A binder for this site on the terminase from Paenibacillus faces a mixed surface. Aspartates lie beside an exposed, largely nonpolar loop, so covering the greasy side chains risks stripping water from charges and backbone groups that then need new partners.

Target sequence: MQREDKRFYHKEVCYKKYLDAKAATKRENEEWDKLYQYIIALHDLVVLPTGNITRLKELRAGYLIKNGEKVRQWRTGPSFELMYEAYQLAEESIRWCIANKLDGSNDTKAINYGISIMIDKLNEANQIRKSKKNQERAQKQVAAQESKKDQSFKNNYNKKSDDLDISAFL

Starting binder, a helical miniprotein of 85 residues: QSVLDYLARQASIARNWERRLRQFEEMMQQLRDRGLQDTPAAQDMYRRLLAMLERVKAGTASIAEQRETLRELREAMREVRRANQ

This is the structural model for those sequences.
Amino acid sequence: MQREDKRFYHKEVCYKKYLDAKAATKRENEEWDKLYQYIIALHDLVVLPTGNITRLKELRAGYLIKNGEKVRQWRTGPSFELMYEAYQLAEESIRWCIANKLDGSNDTKAINYGISIMIDKLNEANQIRKSKKNQERAQKQVAAQESKKDQSFKNNYNKKSDDLDISAFL
Amino acid sequence: QSVLDYLARQASIARNWERRLRQFEEMMQQLRDRGLQDTPAAQDMYRRLLAMLERVKAGTASIAEQRETLRELREAMREVRRANQ
């Protein structure tokens, strides 16, 4: 009886963990699908070769390939969404290699080369993501300050006109 | 010289469709290895790929028809992949 009572008291925590894990899995699958479709379109394919899938999932888990060996680089690797963003930065270079350096005879090798270029762009993609967050926060702070100024200015101007809020906002 | 360029382009297009057919066959084999079975939709797509390759080799497949088939193949494979996640 006490074991069941203890189990019942902890059910809310376990159920919330279950829901959180289910939501995280759904987001992970959506991000993976987006990356998958991007890569096959980039290489003019219809399915991604199994070896490339394995490498991308190993990268997601925090591993890199060095001298043919899997080496843990991070506790948790870049998200598939970050990989997608890095791929976009790498796209021109990858297309150039496909057109000029790769012979098209081995899709797995071609995609592995593109993955390596994408990995080189991961830090840049992450910095762009951070810069966008910082810019958005700064814009919200400016908009909040302008709202407070417009609200204070509007209180002083309520006797005359209220069109200034539209003009000040782009 | 322009005949040679035409023949080279047609051979390249045919090789691309052969590559796509092999990719489809490989994915279908991976599904069978996991105990998953061919659906009627997958069997229909396979027949259409075989027909497309034949028409490409014969020079009777338009560019628009090839693009549409490729788009449909990608969507079909996307649906199969998502259903087996």

All structures and binding effects here are computed estimates, and none has been tested by experiment.

At the outset, the binder's first and third helices meet the target loop running from Asp44 to Pro49, and its arginines pair with the target's Asp33, Asp44 and Asp107. Each mutant is made from the template, meaning the best design so far, and is compared with it.

The first mutant is M27V/R81Q. Binder Met27, in the first helix, grazes target Val47, while Arg81, in the third, forms a salt bridge with target Asp33 and rests against Tyr36. In models of the complex, this mutant binds less favorably than the template. It has no reliable placement on the target, so its contacts cannot be read. Lost charge or the shorter, branched valine could be responsible.

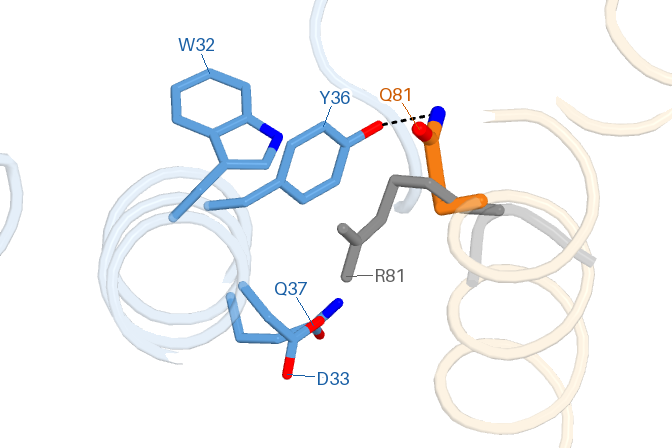
R81Q beside target Trp32, Asp33, Tyr36 and Gln37, with the old side chain gray, the new one orange and target residues blue. In every panel, a dashed line is a polar contact in that particular model; the discussion ignores those that don't recur across predictions.

Next comes R19Y/L70R. In the first helix, Arg19 pairs with target Asp107, hydrogen-bonds to the Asp44 backbone and touches Leu45. Leu70, in the third, brushes target Asp44 and Val46. When introduced into this binder, the mutations are predicted to impair binding, and the docking becomes uncertain. Tyrosine cannot replace the salt bridge, and arginine may be awkward beside a valine, but the two effects cannot be separated.

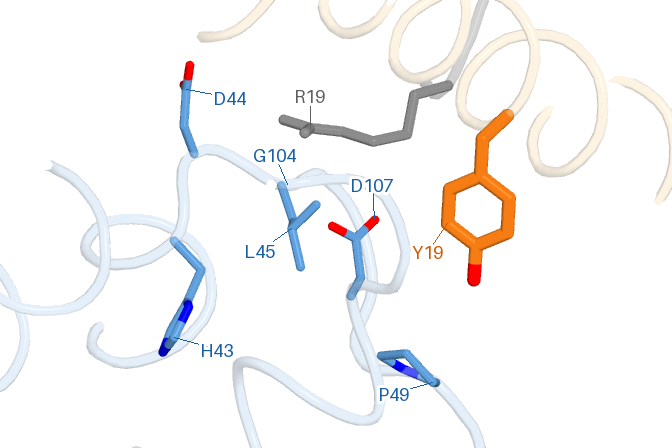
R19Y with target His43, Asp44, Leu45, Pro49, Gly104 and Asp107.

L21E/D38L changes a first-helix leucine and a loop aspartate, neither in steady contact with the target. The prediction for L21E/D38L: little or no change in binding. The new side chains also stay clear of the target. The binder adopts a different pose, which the contacts do not explain, and the template is retained.

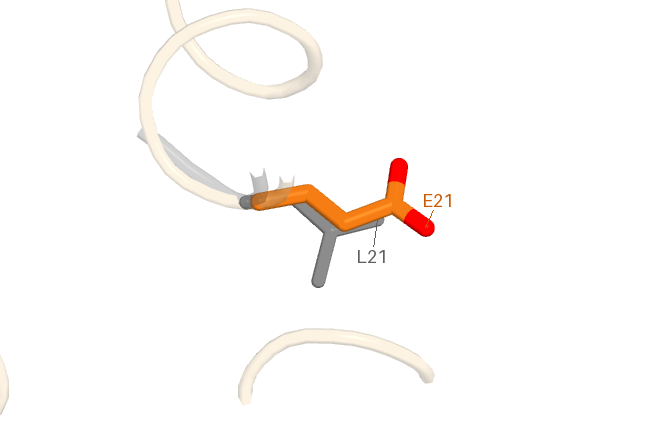
L21E, with the old binder laid onto the new pose and no target residue near enough to draw.

L73F/R81I alters the third helix, where Leu73 lies against target Val46 and Arg81 meets target Asp33 and Tyr36. I'd call this a loser for predicted binding. No dependable complex emerges. Phenylalanine may crowd the valine, or the branched isoleucine may suit its helical position poorly.

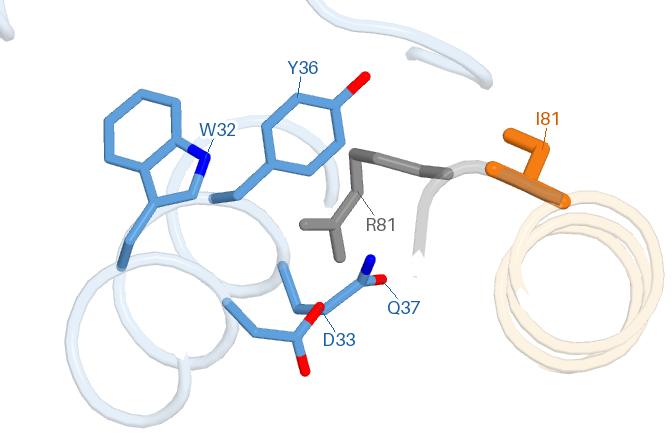
R81I near target Trp32, Asp33, Tyr36 and Gln37.

In R74K/Q85R, the third helix gives up Arg74, which pairs with target Asp44, hydrogen-bonds to the Leu45 backbone and touches Val46. The binder's terminal Gln85 leans on target Asn29. The pair is predicted to disfavor complex formation, leaving the pose unresolved. Lysine keeps the charge but lacks arginine's broad, flat array of hydrogen-bond donors, which may matter here, although Q85R could also contribute.

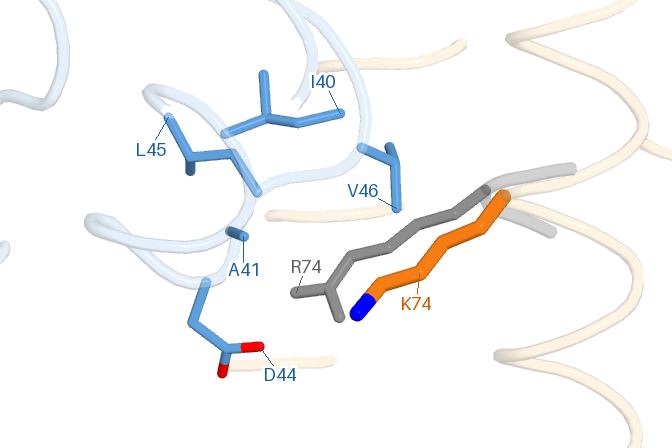
R74K among target Ile40, Ala41, Asp44, Leu45 and Val46.

L21R/R81Y replaces Leu21, which has no steady target contact, and Arg81, the partner of target Asp33 and Tyr36. In the modeled complex, this mutant binds far more favorably and becomes the template. Neither new side chain holds a steady contact. Elsewhere, binder Arg22 gains hydrogen bonds to the backbone of target Gly104 and Ser105, and Arg20 trades its salt bridge with target Asp44 for a backbone hydrogen bond. Binder Gln23 loses its packing against target Val46 and Val47. The benefit may therefore be indirect, through how the helices sit, and neither mutation can claim it alone. The Arg81 salt bridge is evidently dispensable in this setting.

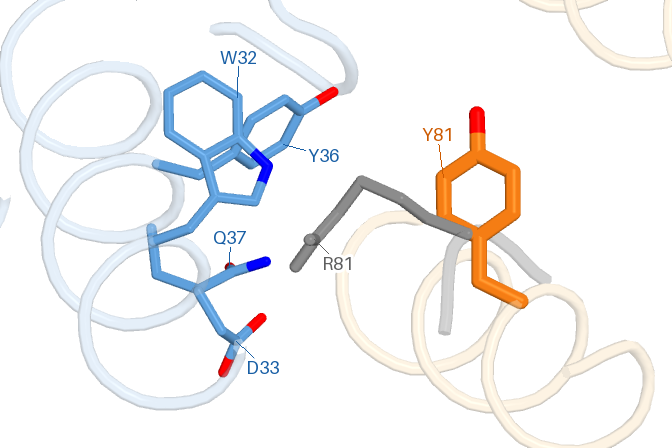
R81Y with target Trp32, Asp33, Tyr36 and Gln37.

R67Y/L70M acts on neighboring turns of the third helix. In the new template, Arg67 touches and pairs with target Asp44, while Leu70 contacts target Asp44 and Val46. Together the mutations are predicted to improve binding, and both are carried forward. Tyr67 still lies against Asp44, and Met70 extends its reach to target Leu45. Binder Arg20 and Arg74 now form salt bridges with Asp44, and Arg19 gains contact with target Gly104. Flexible methionine may fit the loop better, while removing one arginine may free the aspartate for others.

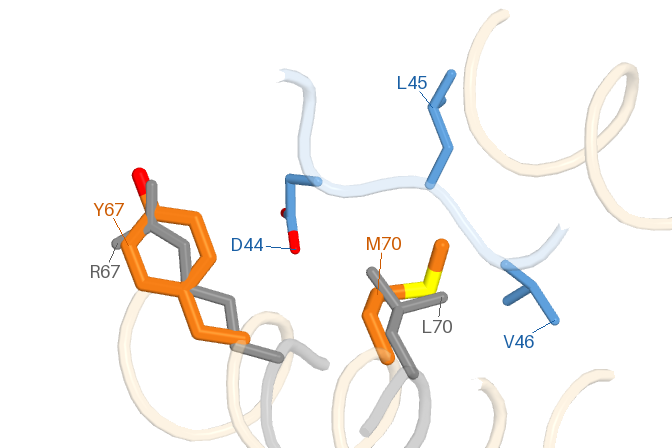
L70M and R67Y beside target Asp44, Leu45 and Val46.

R20K/D38L replaces first-helix Arg20, which engages both the charge and the backbone of target Asp44, along with the noncontacting loop residue Asp38. The computed result: a much worse binder, with no trustworthy pose. D38L was tolerated in an earlier pair, so suspicion falls on the lysine, although the template has changed since then.

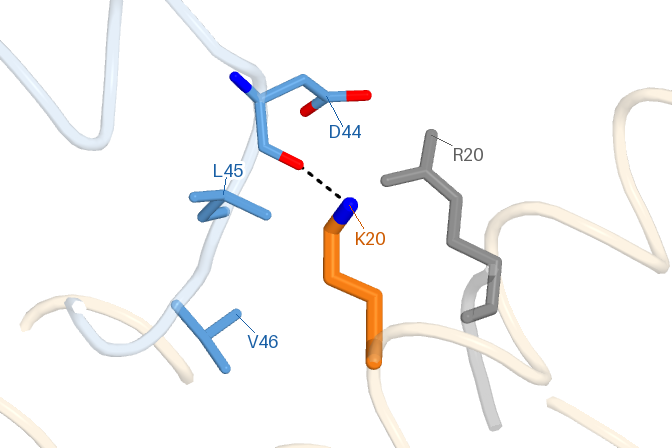
R20K near target Asp44, Leu45 and Val46.

In R22E/Y81R, the first helix loses Arg22, which hydrogen-bonds to the backbone of target Gly104 and Ser105. Tyr81, lightly touching target Tyr36 and Val47, reverts to arginine. I'd call this a heavy loser for modeled binding. Arg81 recovers its contacts with Asp33 and Tyr36, but Glu22 makes no steady contact and the pose shifts. Binder Arg19 loses its hydrogen bond to the target His43 backbone, and Gln23 leaves target Leu45. Glutamate may be repelled near target Asp103 and Asp107, or the reversion may undo the earlier gain. Restoring a salt bridge does not guarantee a better interface.

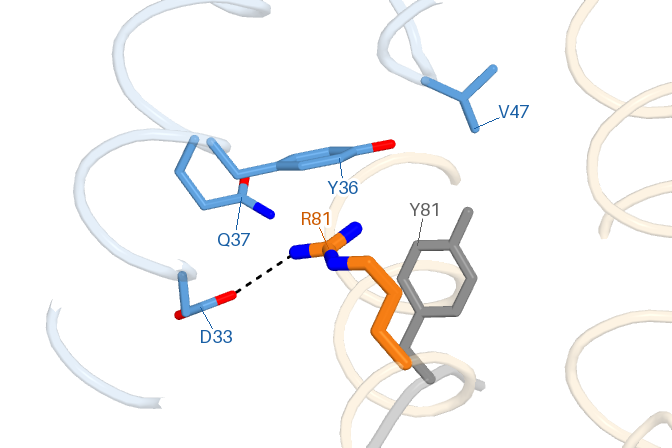
Y81R with target Asp33, Tyr36, Gln37 and Val47.

R20K/Y67H changes two neighbors of target Asp44: Arg20, which bonds to it, and Tyr67, which lies against it. The pair likely disfavors complex formation in the prediction. Lys20 and His67 only skim the aspartate. Both mutants carrying R20K fare worse, suggesting that arginine's reach and geometry matter beyond its charge, though neither isolates that mutation.

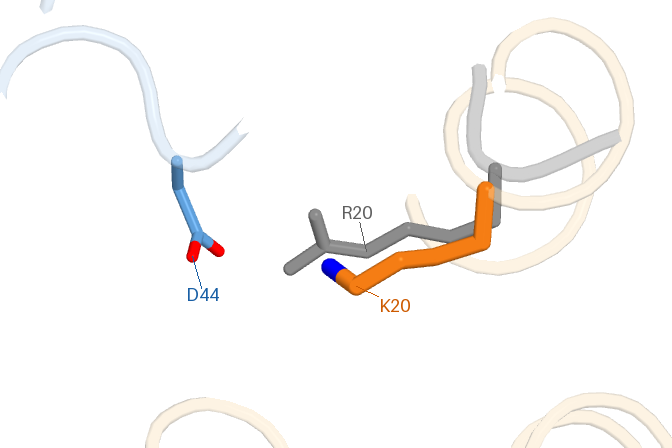
R20K beside target Asp44.

E26W/Y81I introduces two hydrophobic side chains. First-helix Glu26 rests on target Val47 and Pro49 and hydrogen-bonds to the side chain and backbone of Thr50, whereas Tyr81 has only glancing contacts. In the models, this mutant binds far less favorably than the template and finds no convincing position. Tryptophan is bulky and cannot accept hydrogen bonds as a carboxylate does, but Ile81, present in an earlier losing pair, is also suspect.

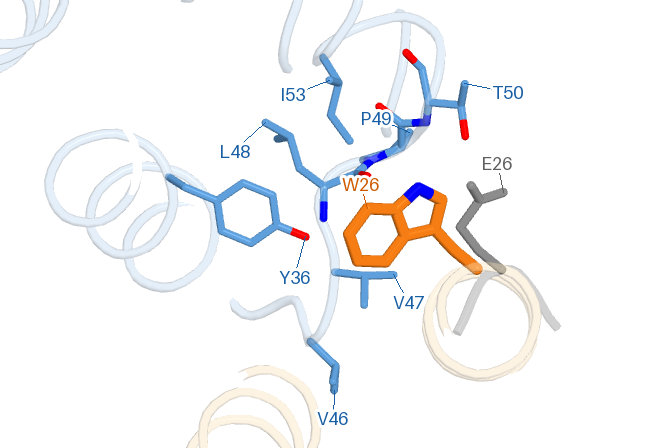
E26W, laid onto the earlier design's pose, with target Tyr36, Val46, Val47, Leu48, Pro49, Thr50 and Ile53.

E26M/R78E replaces Glu26, the partner of target Thr50, and third-helix Arg78, which pairs with target Asp33 and touches Gln37. In this binder, the mutations are expected to impair binding. Met26 keeps contact only with target Pro49, and Glu78 merely brushes Gln37. Binder Arg74 and Met77 also lose their packing against target Val46 and Val47, respectively. Losing polar attachments on both helices plausibly loosens the nonpolar center.

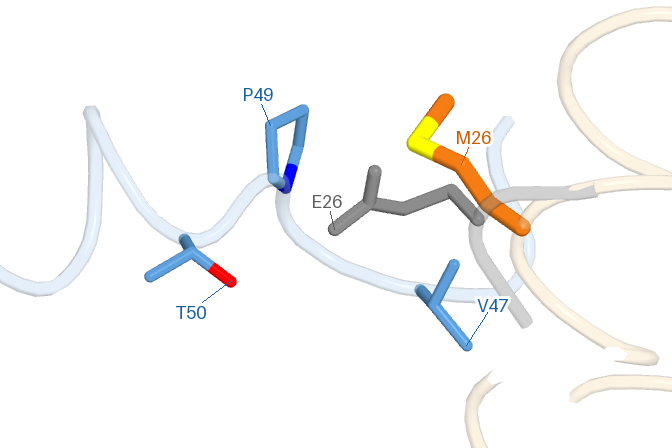
E26M with target Val47, Pro49 and Thr50.

Q30V/R78Q removes first-helix Gln30, which touches target Val47 and hydrogen-bonds to the Leu48 backbone, together with Arg78 and its link to target Asp33. The prediction: a much worse binder, whose placement is uncertain. Valine's side chain cannot hydrogen-bond and glutamine cannot form a salt bridge, so either loss could matter.

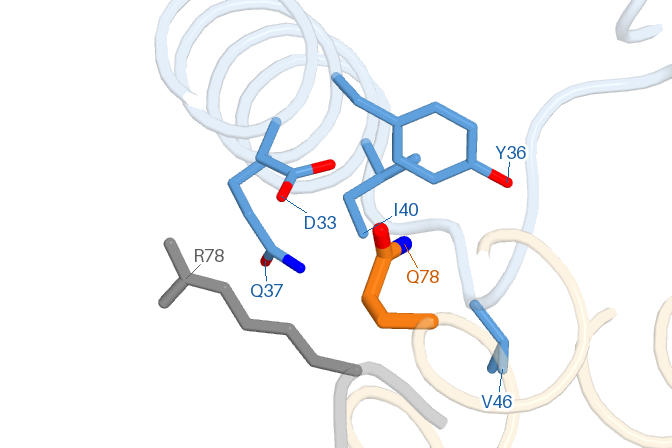
R78Q near target Asp33, Tyr36, Gln37, Ile40 and Val46.

R22P/Y81N exchanges Arg22, bonded to target Gly104 and Ser105, and Tyr81, at the fringe of target Tyr36 and Val47. I'd call it roughly neutral for predicted binding, and the template stays. Pro22 has no steady contact, and Asn81 grazes Tyr36. Binder Arg19 and Gln23 lose backbone hydrogen bonds to the target, but Phe24 gains contact with target Val46, and Gln30 and Gln85 bond to target Thr50 and Asn29, respectively. These gains may offset the losses, surprisingly so given that proline usually strains a helix. Neither Arg22 nor Tyr81 appears indispensable, so missing hydrogen bonds alone probably do not explain R22E/Y81R.

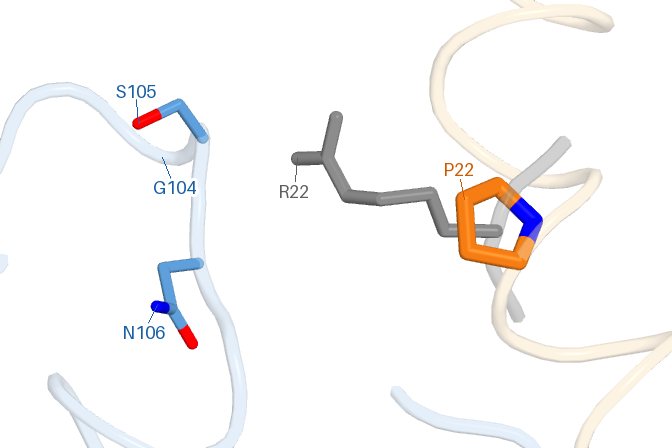
R22P beside target Gly104, Ser105 and Asn106.

E26Y/R78S again replaces the binder's partners for target Thr50 and Asp33. It is predicted to strongly disfavor complex formation, and no reliable pose results. The new hydroxyl groups may be poor substitutes for charged side chains of the right length. Every mutant at position 26 or 78 has lost ground, though always with a second mutation present.

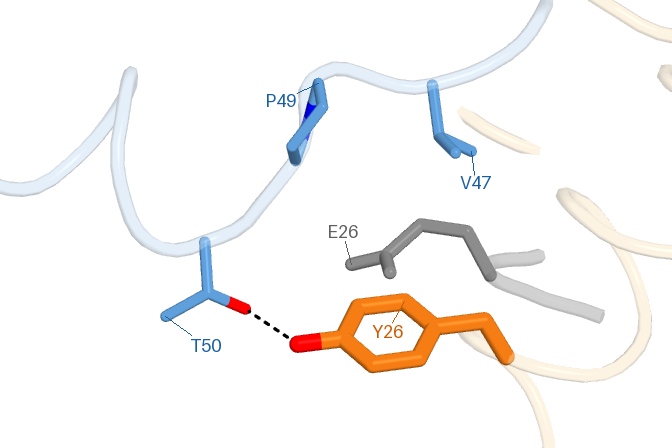
E26Y with target Val47, Pro49 and Thr50.

R15Y/Q23R alters the first helix, where Arg15 grazes target Asp103 and Gln23 lies against target Leu45 while hydrogen-bonding to the backbone of Val46 and Val47. In the computed complex, this mutant binds far less favorably than the template and cannot be placed with confidence. Glutamine's amide both donates and accepts hydrogen bonds, whereas arginine's longer side chain only donates. That mismatch is a plausible cause, though R15Y may share the blame.

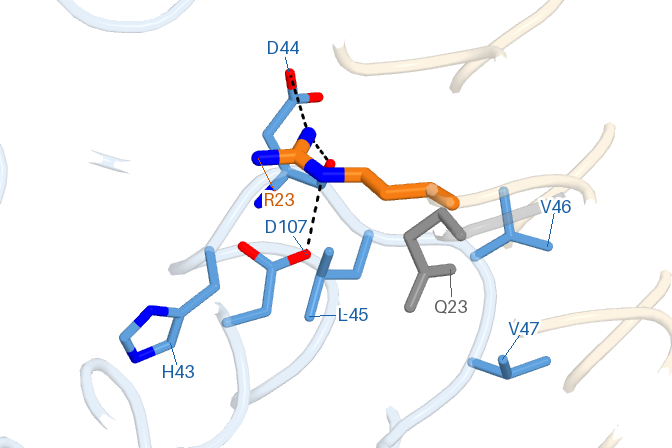
Q23R among target His43, Asp44, Leu45, Val46, Val47 and Asp107.

The best design overall carries L21R/R67Y/L70M/R81Y. It is predicted to bind far better than the starting binder, with a confidently modeled interface.

Final sequence: QSVLDYLARQASIARNWERRRRQFEEMMQQLRDRGLQDTPAAQDMYRRLLAMLERVKAGTASIAEQYETMRELREAMREVYRANQ

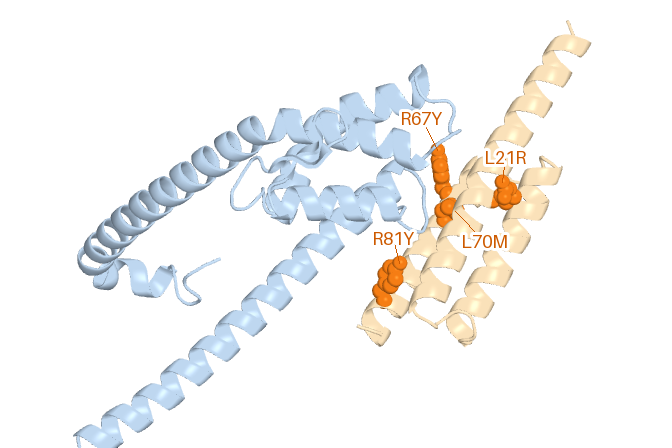
The final complex, with the target pale blue, the binder pale orange and side chains that differ from the start as orange spheres.

The predictions favor a binder that covers the target's Leu45, Val46 and Val47 with flexible or aliphatic side chains, here Met27, Met70, Leu73 and Met77. Around them, binder Gln23 and Gln30 satisfy the loop's exposed backbone, and Glu26 engages target Thr50. Arginines suit the acidic rim: binder positions 20 and 74 serve target Asp44, position 19 serves Asp107, and positions 78 and 82 serve Asp33. Tyrosine at binder position 67 fits alongside Asp44, while positions 21, 22 and 81 allow some variety.

The models argue against lysine in place of arginine at binder positions 20 and 74, hydrophobic or aromatic replacements for Glu26, loss of the amides at 23 and 30, and loss of positive charge at 19 or 78. Glutamate at 22 and isoleucine at 81 are also doubtful. Because the mutations all came in pairs, these preferences remain inferences, but together they favor well-placed hydrogen bonds around a nonpolar center over simply adding charge or bulk.